Designing a minibinder against a VgrG3-like C-terminal domain

The surface covered by this binder was a mostly helical face of the VgrG3-like C-terminal domain of a type VI secretion system spike protein from Enterobacteriaceae. It combined an aromatic and aliphatic patch with a short polar loop and a scattering of charges, and a 65-residue minibinder lay across it using two helices. All structures and binding effects described here were computed, and none was measured.

Target sequence: MQFDKLVAHTLSETNVDIRYHSHTLNDVVWSTAVQHDHLNNMVINAIKTVGGDVSESKEYDRKLITAIYDGRGRKNDDGNLTYLSKNSKKVQDGVSGRFISEKKEALGRLKDESDY

Starting binder: SLALEIIDILALKTQKITNKLLAFQDKVDDDGGNDDADRIYHRVMGFLDGIAAGLRRMRYRVLRQ

Backbone model:
């Protein structure tokens, strides 16, 4: 439900169709939709950072997963998380740790995923 | 599929609980902090993170079948 809407939103804004990418990238986008709903710009902004989809490759997906999590965990110049800047420092630190852990898990899964 | 729909429902409910815990901890911190509340927050957040990770793994397995 949220995943399908985020995939459609991403396609309309970037011309990148997540459905034709790795299972791992699909899971990362699903997780992003669950945590931030389907209207968030985190996937779209990450695509703008890594560039358009020149190929549906594992290397592109690795870059995109990295950019998604780096964007979710991005800090402002004041050291506060961009998307949780009004939350307490203790809350921000916990959420930041979660993003680091999920990134490592996702990149590990992508490395082990068979070619598709 | 029904399995994916159940997983989506559970993931969304888990995220709602997580968001409520974050908001509660914000209030504790705004009131000057509380060591007992901090310990409970970290334990419950760890549990919720474990559930979310388990749901991601189950979804991955369903999609690869």
């Amino acid at each position: 439900m949220q995943f399908d809407k985020l995939v459609a939103h991403t396609l309309s804004e970037t011309n990148v169709d997540i459905r034709y990418h790795s299972h791992t990238l699909n899971d990362v986008v699903w997780s992003t939709a669950v945590q931030h709903d389907h209207l968030n710009n985190m996937v779209i902004n990450a695509i703008k950072t890594v560039g358009g989809d020149v190929s549906e490759s594992k290397e592109y997906d690795r870059k995109l997963i990295t950019a998604i999590y780096d964007g979710r965990g991005r800090k402002n110049d004041d050291g506060n998380l961009t998307y949780l800047s009004k939350n307490s420092k203790k809350v921000q630190d916990g959420v930041s740790g979660r993003f680091i852990s999920e990134k490592k898990e996702a990149l590990g899964r992508l490395k082990d995923e068979s070619d598709y | 599929s029904l399995a994916l729909e159940i997983i989506d429902i559970l993931a969304l409910k888990t995220q709602k609980i997580t968001n409520k815990l974050l908001a509660f901890q914000d209030k504790v911190d705004d009131d000057g902090g509380n060591d007992d509340a901090d310990r409970i927050y970290h334990r419950v957040m760890g549990f919720l993170d474990g559930i979310a990770a388990g749901l991601r793994r189950m979804r991955y397995r369903v999609l690869r079948q």

Each mutant was built from the best design so far, the incumbent, and compared with it. Edits always refer to binder residues.

The Arg59Leu mutant's affinity was estimated to be lower than that of the starting design. Arg59, on the second helix, had formed a salt bridge with the target's Asp27 and rested against its Trp30. Leucine has no polar group to offer a carboxylate, which may explain the loss, although the mutant could not be placed reliably enough to check.

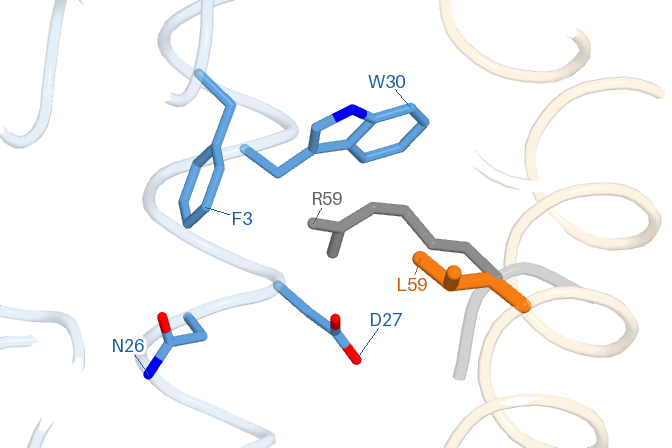
Arg59Leu overlaid on the earlier pose near Asp27 and Trp30, with the old side chain gray, the new one orange and target residues blue. Here and below, any dashes link polar atoms that lie close in one sampled model; the description keeps to bonds found in a majority of the models.

Gln15Leu+Arg56Glu probably bound worse, according to the model. Gln15, on the first helix, had lain against the target's Val34 and Gln35, while Arg56, on the second, had touched its Trp30 and paired with its Glu102 and Glu105. Putting an acid beside those glutamates plausibly caused repulsion, but the pose was uncertain and the edits were not separated.

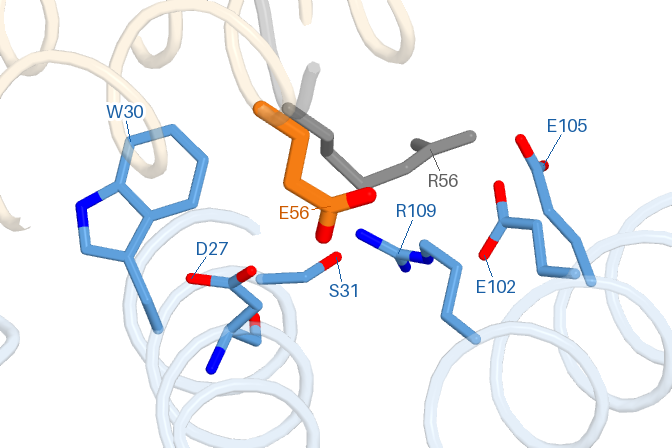
Arg56Glu with the target's Trp30, Glu102 and Glu105.

According to the prediction, Ala52Asn bound no differently from the incumbent. Ala52, on the second helix, had only grazed the target's Arg98, and asparagine found no lasting partner. The binder's Arg56 also lost contact with the target's Glu102, at no apparent net cost.

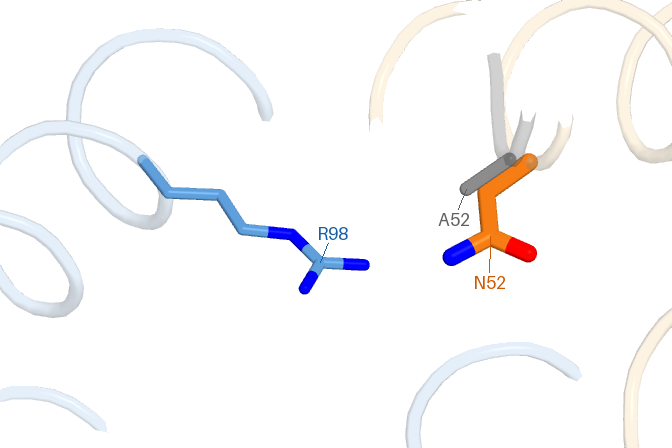
Ala52Asn with the target's Arg98.

The computed verdict on Leu63Ile was unchanged binding. Near the binder's C-terminus, leucine had brushed the target's Asp27, whereas isoleucine settled against its His23. Elsewhere, the binder's Asp38 stopped packing against the target's Lys90, as did Arg56 against Trp30, so gains and losses may have cancelled.

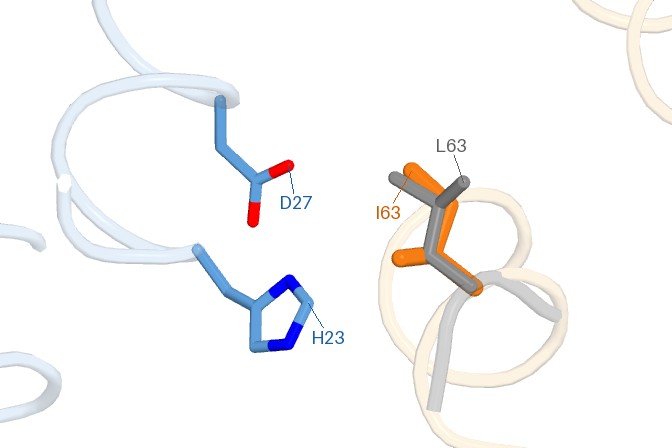
Leu63Ile with the target's His23 and Asp27.

Carrying Gln15Glu, the binder was predicted to bind like the incumbent. Glutamate, similar in shape to glutamine, kept the contacts with the target's Val34 and Gln35 and added a salt bridge to its Arg98. The extra attraction may have been offset by the cost of drawing a charge out of water.

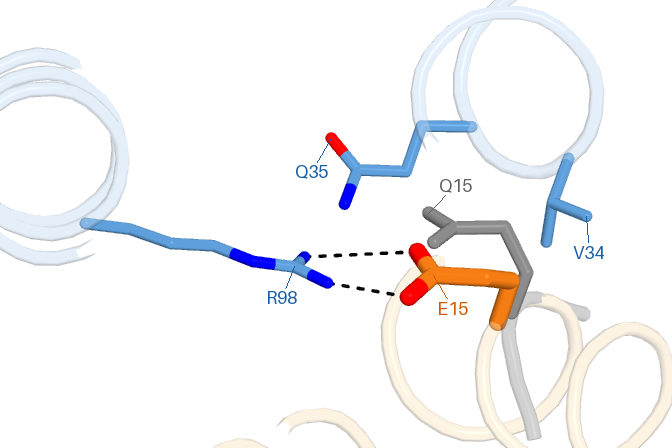
Gln15Glu with the target's Val34, Gln35 and Arg98.

Asp38Glu+Leu63Trp performed worse than the incumbent in the prediction. Asp38, on the second helix, had made a salt bridge with the target's Lys90, and Leu63 had only skimmed the surface. A longer acid could have disturbed that pairing, or a bulky indole could have crowded its surroundings. With no dependable pose, the cause stayed open.

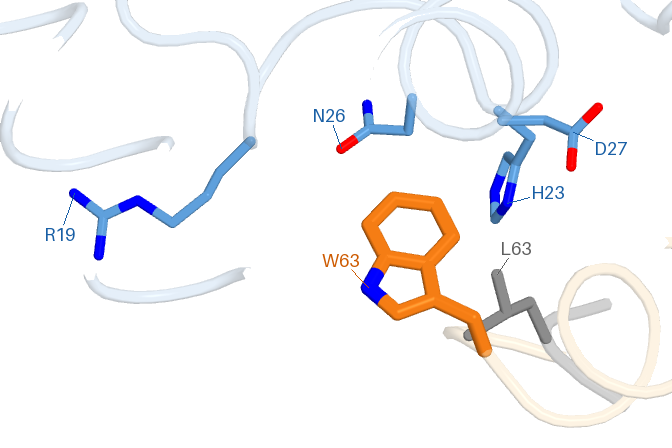
Leu63Trp with the target's His23, Asn26 and Asp27.

The affinity of Arg57Lys was estimated to be close to the incumbent's. Arg57, on the second helix, had sat near the target's Arg109, a like charge. Lysine lost that proximity and just reached the target's Glu105, apparently too marginal an exchange to matter.

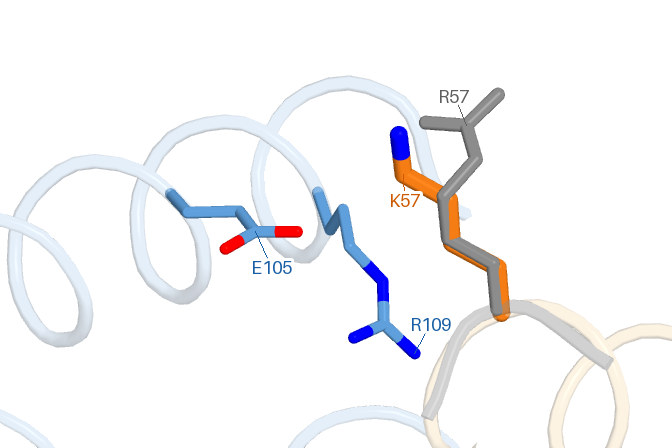
Arg57Lys with the target's Glu105 and Arg109.

Gln15Met+Arg59Ala probably bound worse, going by the calculation, and gave no trustworthy pose. Methionine replaced the amide beside the target's Val34 and Gln35, and alanine removed the side chain that had reached its Asp27 and Trp30. The result echoed Arg59Leu, though either edit could have contributed.

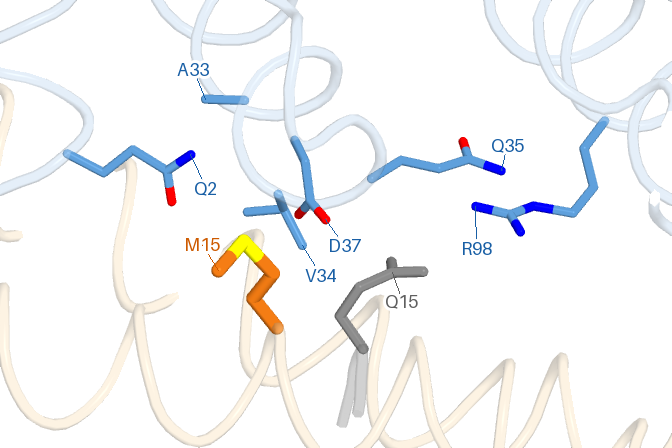
Gln15Met with the target's Val34, Gln35 and Arg98.

According to the prediction, Leu22Gln bound better, and it became the incumbent. Leucine, on the first helix, had packed against the target's Val91 and Val95, while glutamine kept only Val91. Losing a hydrophobic contact does not explain a gain. Perhaps this partly polar neighborhood suited an amide better.

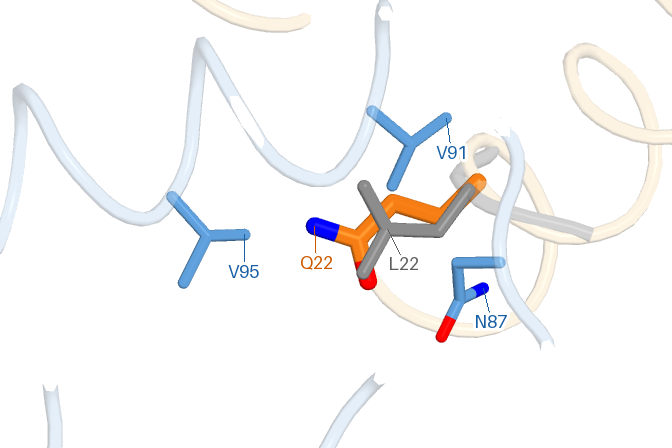
Leu22Gln with the target's Asn87, Val91 and Val95.

The modelled verdict on Asp26Asn+Arg64Lys was unchanged binding. Like the aspartate before it, the new asparagine on the first helix hydrogen-bonded to the target's Asn87 and Ser88, including the Ser88 backbone, suggesting that this loop did not require a charged partner. At the binder's tail, lysine rested against the target's His23, which arginine had only brushed.

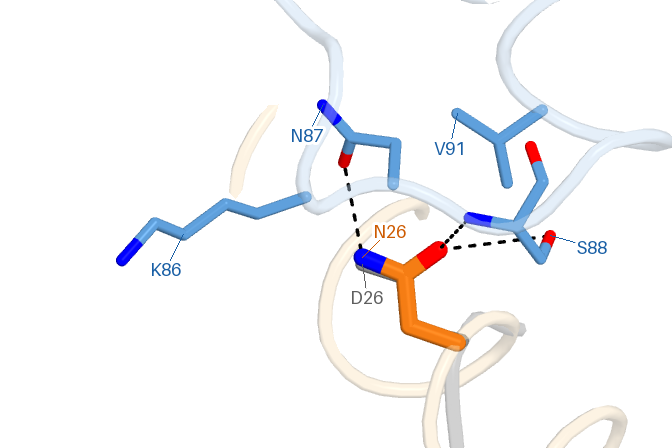
Asp26Asn with the target's Asn87 and Ser88.

Carrying His42Asp+Arg61Asn, the binder was predicted to bind better, and both edits were kept. His42, on the second helix, had hardly reached the target's Lys90, but aspartate formed a salt bridge with it. The binder's Tyr41 also came to rest on that lysine, while its Asp29 and Asp38 gave up their bridges to it. Position 61 had no stable target contact before or after. That made the rearrangement around Lys90 the more visible explanation, though removing a positive charge at 61 could also have helped.

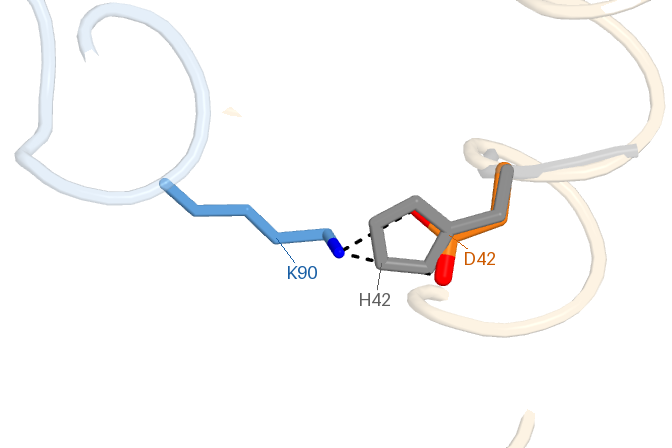
His42Asp with the target's Lys90.

Asp26Trp+Leu55Gly was computed to perform far worse than the incumbent, and its placement was unreliable. Tryptophan would be unlikely to reproduce the compact hydrogen bonding of the binder's Asp26 to the target's Asn87 and Ser88. Leu55 had scarcely touched the target's Trp30, but glycine there could have weakened the second helix. Either change might have done the damage.

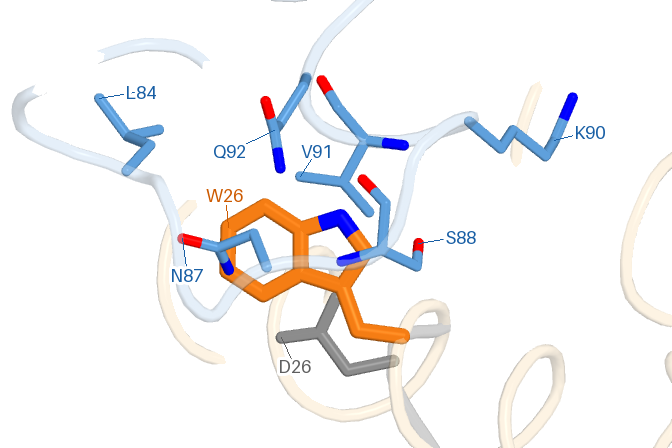
Asp26Trp overlaid on the earlier pose, with the target's Asn87, Ser88, Lys90 and Val91.

The affinity of Gln15Ala+Arg57Lys was estimated to be lower than the incumbent's. Alanine lost the target's Gln35 and only grazed its Val34, while lysine left the vicinity of its Arg109 without finding a partner. Since Arg57Lys alone had been neutral in an earlier background, the shortened side chain at 15 was the likelier cause.

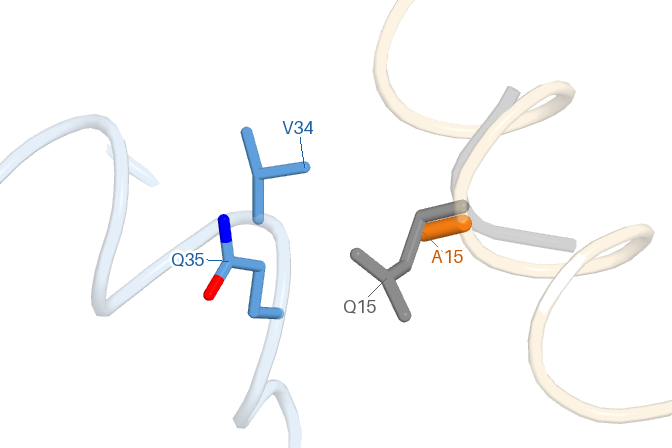
Gln15Ala with the target's Val34 and Gln35.

Leu12Gln probably bound better, by the model's estimate, and took over as incumbent. Leucine, on the first helix, had packed against the target's Val34, whereas glutamine only brushed Val34 and Gln2. Farther away, the binder's Arg59 gained packing against the target's Asp27, and its Leu63 against the target's Asn26. The local contacts did not explain the gain, which may have come from a subtle reseating of the binder.

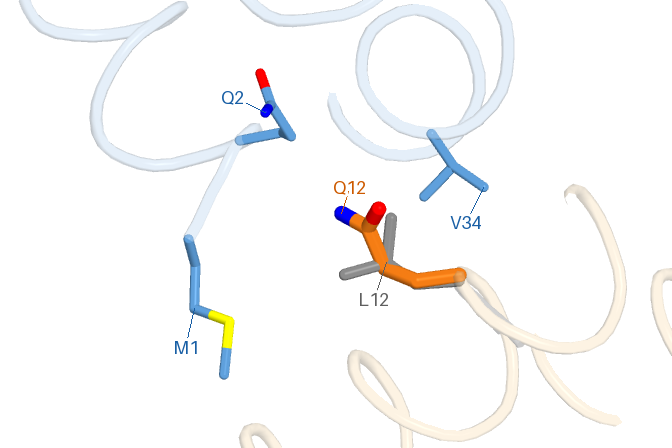
Leu12Gln with the target's Met1, Gln2 and Val34.

According to the prediction, Tyr60Trp bound worse than the incumbent. Tyrosine, late in the second helix, had nestled among the target's His23, Thr24, Arg109 and Glu113, and tryptophan retained only His23 and Arg109. The binder's Arg59 lost its hydrogen bond to the target's Asn26 and its packing on Asp27, and Leu63 came away from the target's His23. The larger ring apparently fitted poorly and unsettled its neighbors.

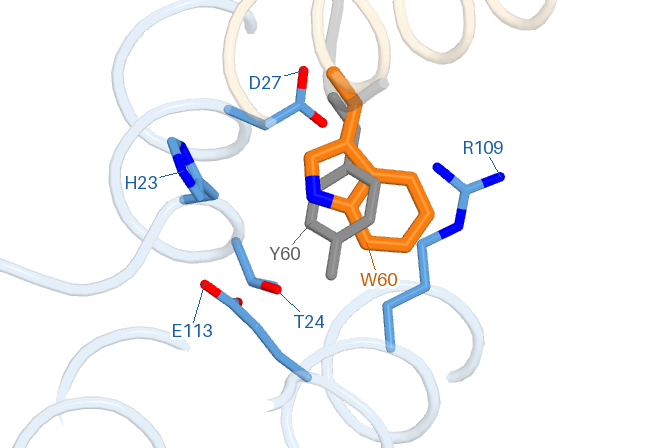
Tyr60Trp with the target's His23, Thr24, Arg109 and Glu113.

The computed verdict on Arg56His was greatly reduced binding. Histidine, shorter and mostly uncharged, lost arginine's salt bridges to the target's Glu102 and Glu105 and its packing on Trp30, touching Asp27 and Ser31 instead. The whole binder shifted. Its Asp8 no longer hydrogen-bonded to the target's Trp30, and its Gln15 left Val34 and Gln35. New salt bridges to the target's Lys86 did not compensate, suggesting that Arg56 had anchored the pose.

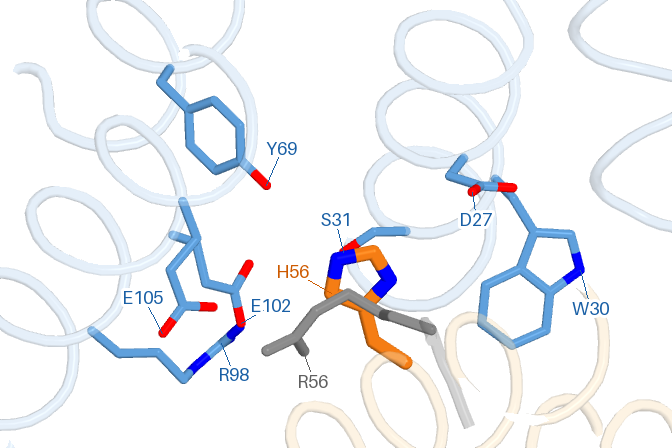
Arg56His with the target's Asp27, Trp30, Ser31, Glu102 and Glu105.

Carrying Glu5Met+Arg59Asn, the binder was predicted to bind better, and this mutant became the incumbent. Position 5, early in the first helix, only skimmed the target's Met1 either way. Asparagine at 59 gave up arginine's hydrogen bond to the target's Asn26 and replaced the Asp27 salt bridge with a hydrogen bond, while staying against Trp30. The binder's Tyr60 gained packing and a backbone hydrogen bond to Asp27, and its Arg56 reached the target's Ser31. Unlike leucine or alanine, a compact amide could still satisfy Asp27, perhaps allowing a closer fit, but neither edit was tested alone.

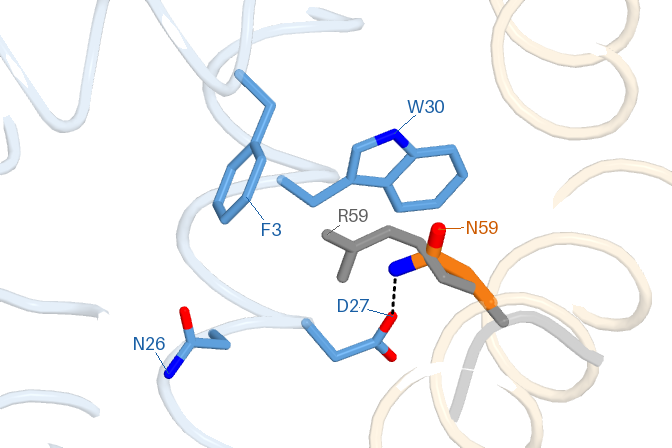
Arg59Asn with the target's Asn26, Asp27 and Trp30.

Tyr60Ala performed far worse than the incumbent in the prediction. The ring had contacted the target's His23, Thr24, Asp27 and Arg109, whereas alanine hardly reached Asp27 and Arg109. The hydrogen bonds from binder positions 59 and 60 to Asp27 disappeared, as did that from Asp8 to Trp30. Together with Tyr60Trp, this suggested a site that needed filling and was particular about shape.

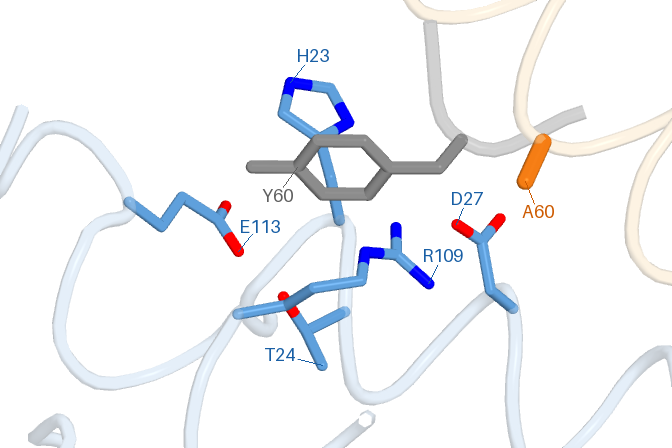
Tyr60Ala with the target's His23, Thr24, Asp27 and Arg109.

The affinity of Asp8Asn+Arg56Tyr was estimated to be far lower than the incumbent's. Asparagine at 8 kept the hydrogen bond to the target's Trp30 but lost contact with its Met1. Tyrosine at 56 touched the target's Asp27, Ser31 and Glu102 and hydrogen-bonded to its Arg109, but made no salt bridges and left Trp30. The pose moved, pulling the binder's Gln22 off the target's Val91 and Gln25 off Lys90. The resemblance to Arg56His pointed to the missing arginine, without clearing Asp8Asn.

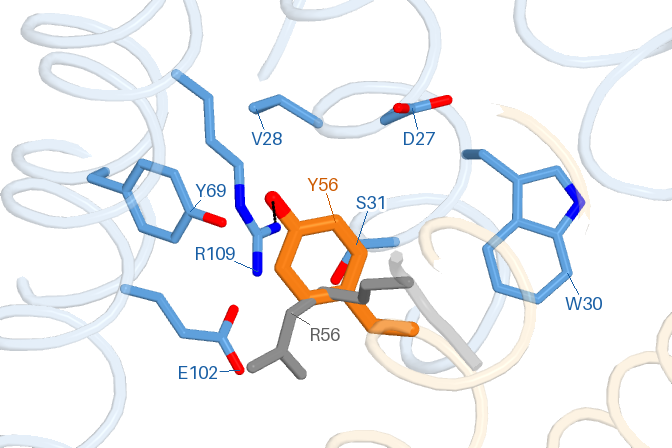
Arg56Tyr with the target's Asp27, Ser31, Glu102 and Arg109.

The best design overall therefore carried Glu5Met+Leu12Gln+Leu22Gln+His42Asp+Arg59Asn+Arg61Asn. It was predicted to bind far better than the starting design, with a confidently modelled interface.

Final binder: SLALMIIDILAQKTQKITNKLQAFQDKVDDDGGNDDADRIYDRVMGFLDGIAAGLRRMNYNVLRQ

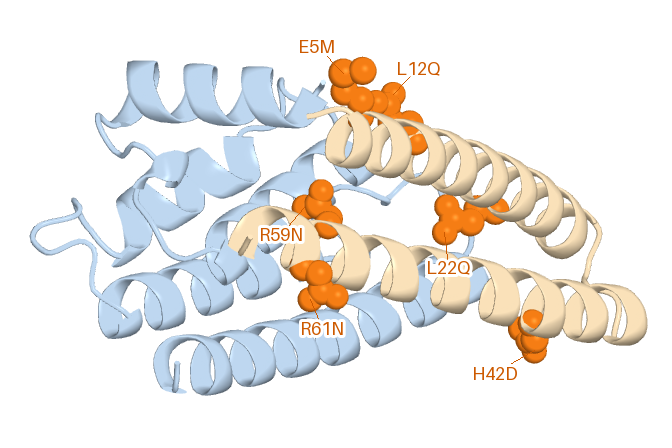
The final complex, with the target pale blue, the binder pale orange and side chains that differ from the start shown as orange spheres.

The predictions pointed most clearly to two binder positions: arginine at 56, spanning the target's Trp30, Glu102 and Glu105, and tyrosine at 60, set among its His23, Thr24, Asp27 and Arg109. Beside them, they favored a polar side chain at 59 that could engage Asp27. On the first helix, the binder's Ile7, Asp8 and Ala11 also contacted Trp30, though none was varied alone.

Elsewhere, the predictions favored glutamine or glutamate at 15 against the target's Val34 and Gln35, aspartate or asparagine at 26 for its Asn87 and Ser88 loop, and, more tentatively, aspartate at 42 facing its Lys90. Glutamine was preferred to leucine at both 12 and 22, even beside target valines. They argued against replacing Arg56, shrinking or enlarging Tyr60, and putting a nonpolar residue at 59. On the weaker evidence of paired edits, they also discouraged nonpolar residues at 15, tryptophan at 26 or 63, and glycine within the second helix.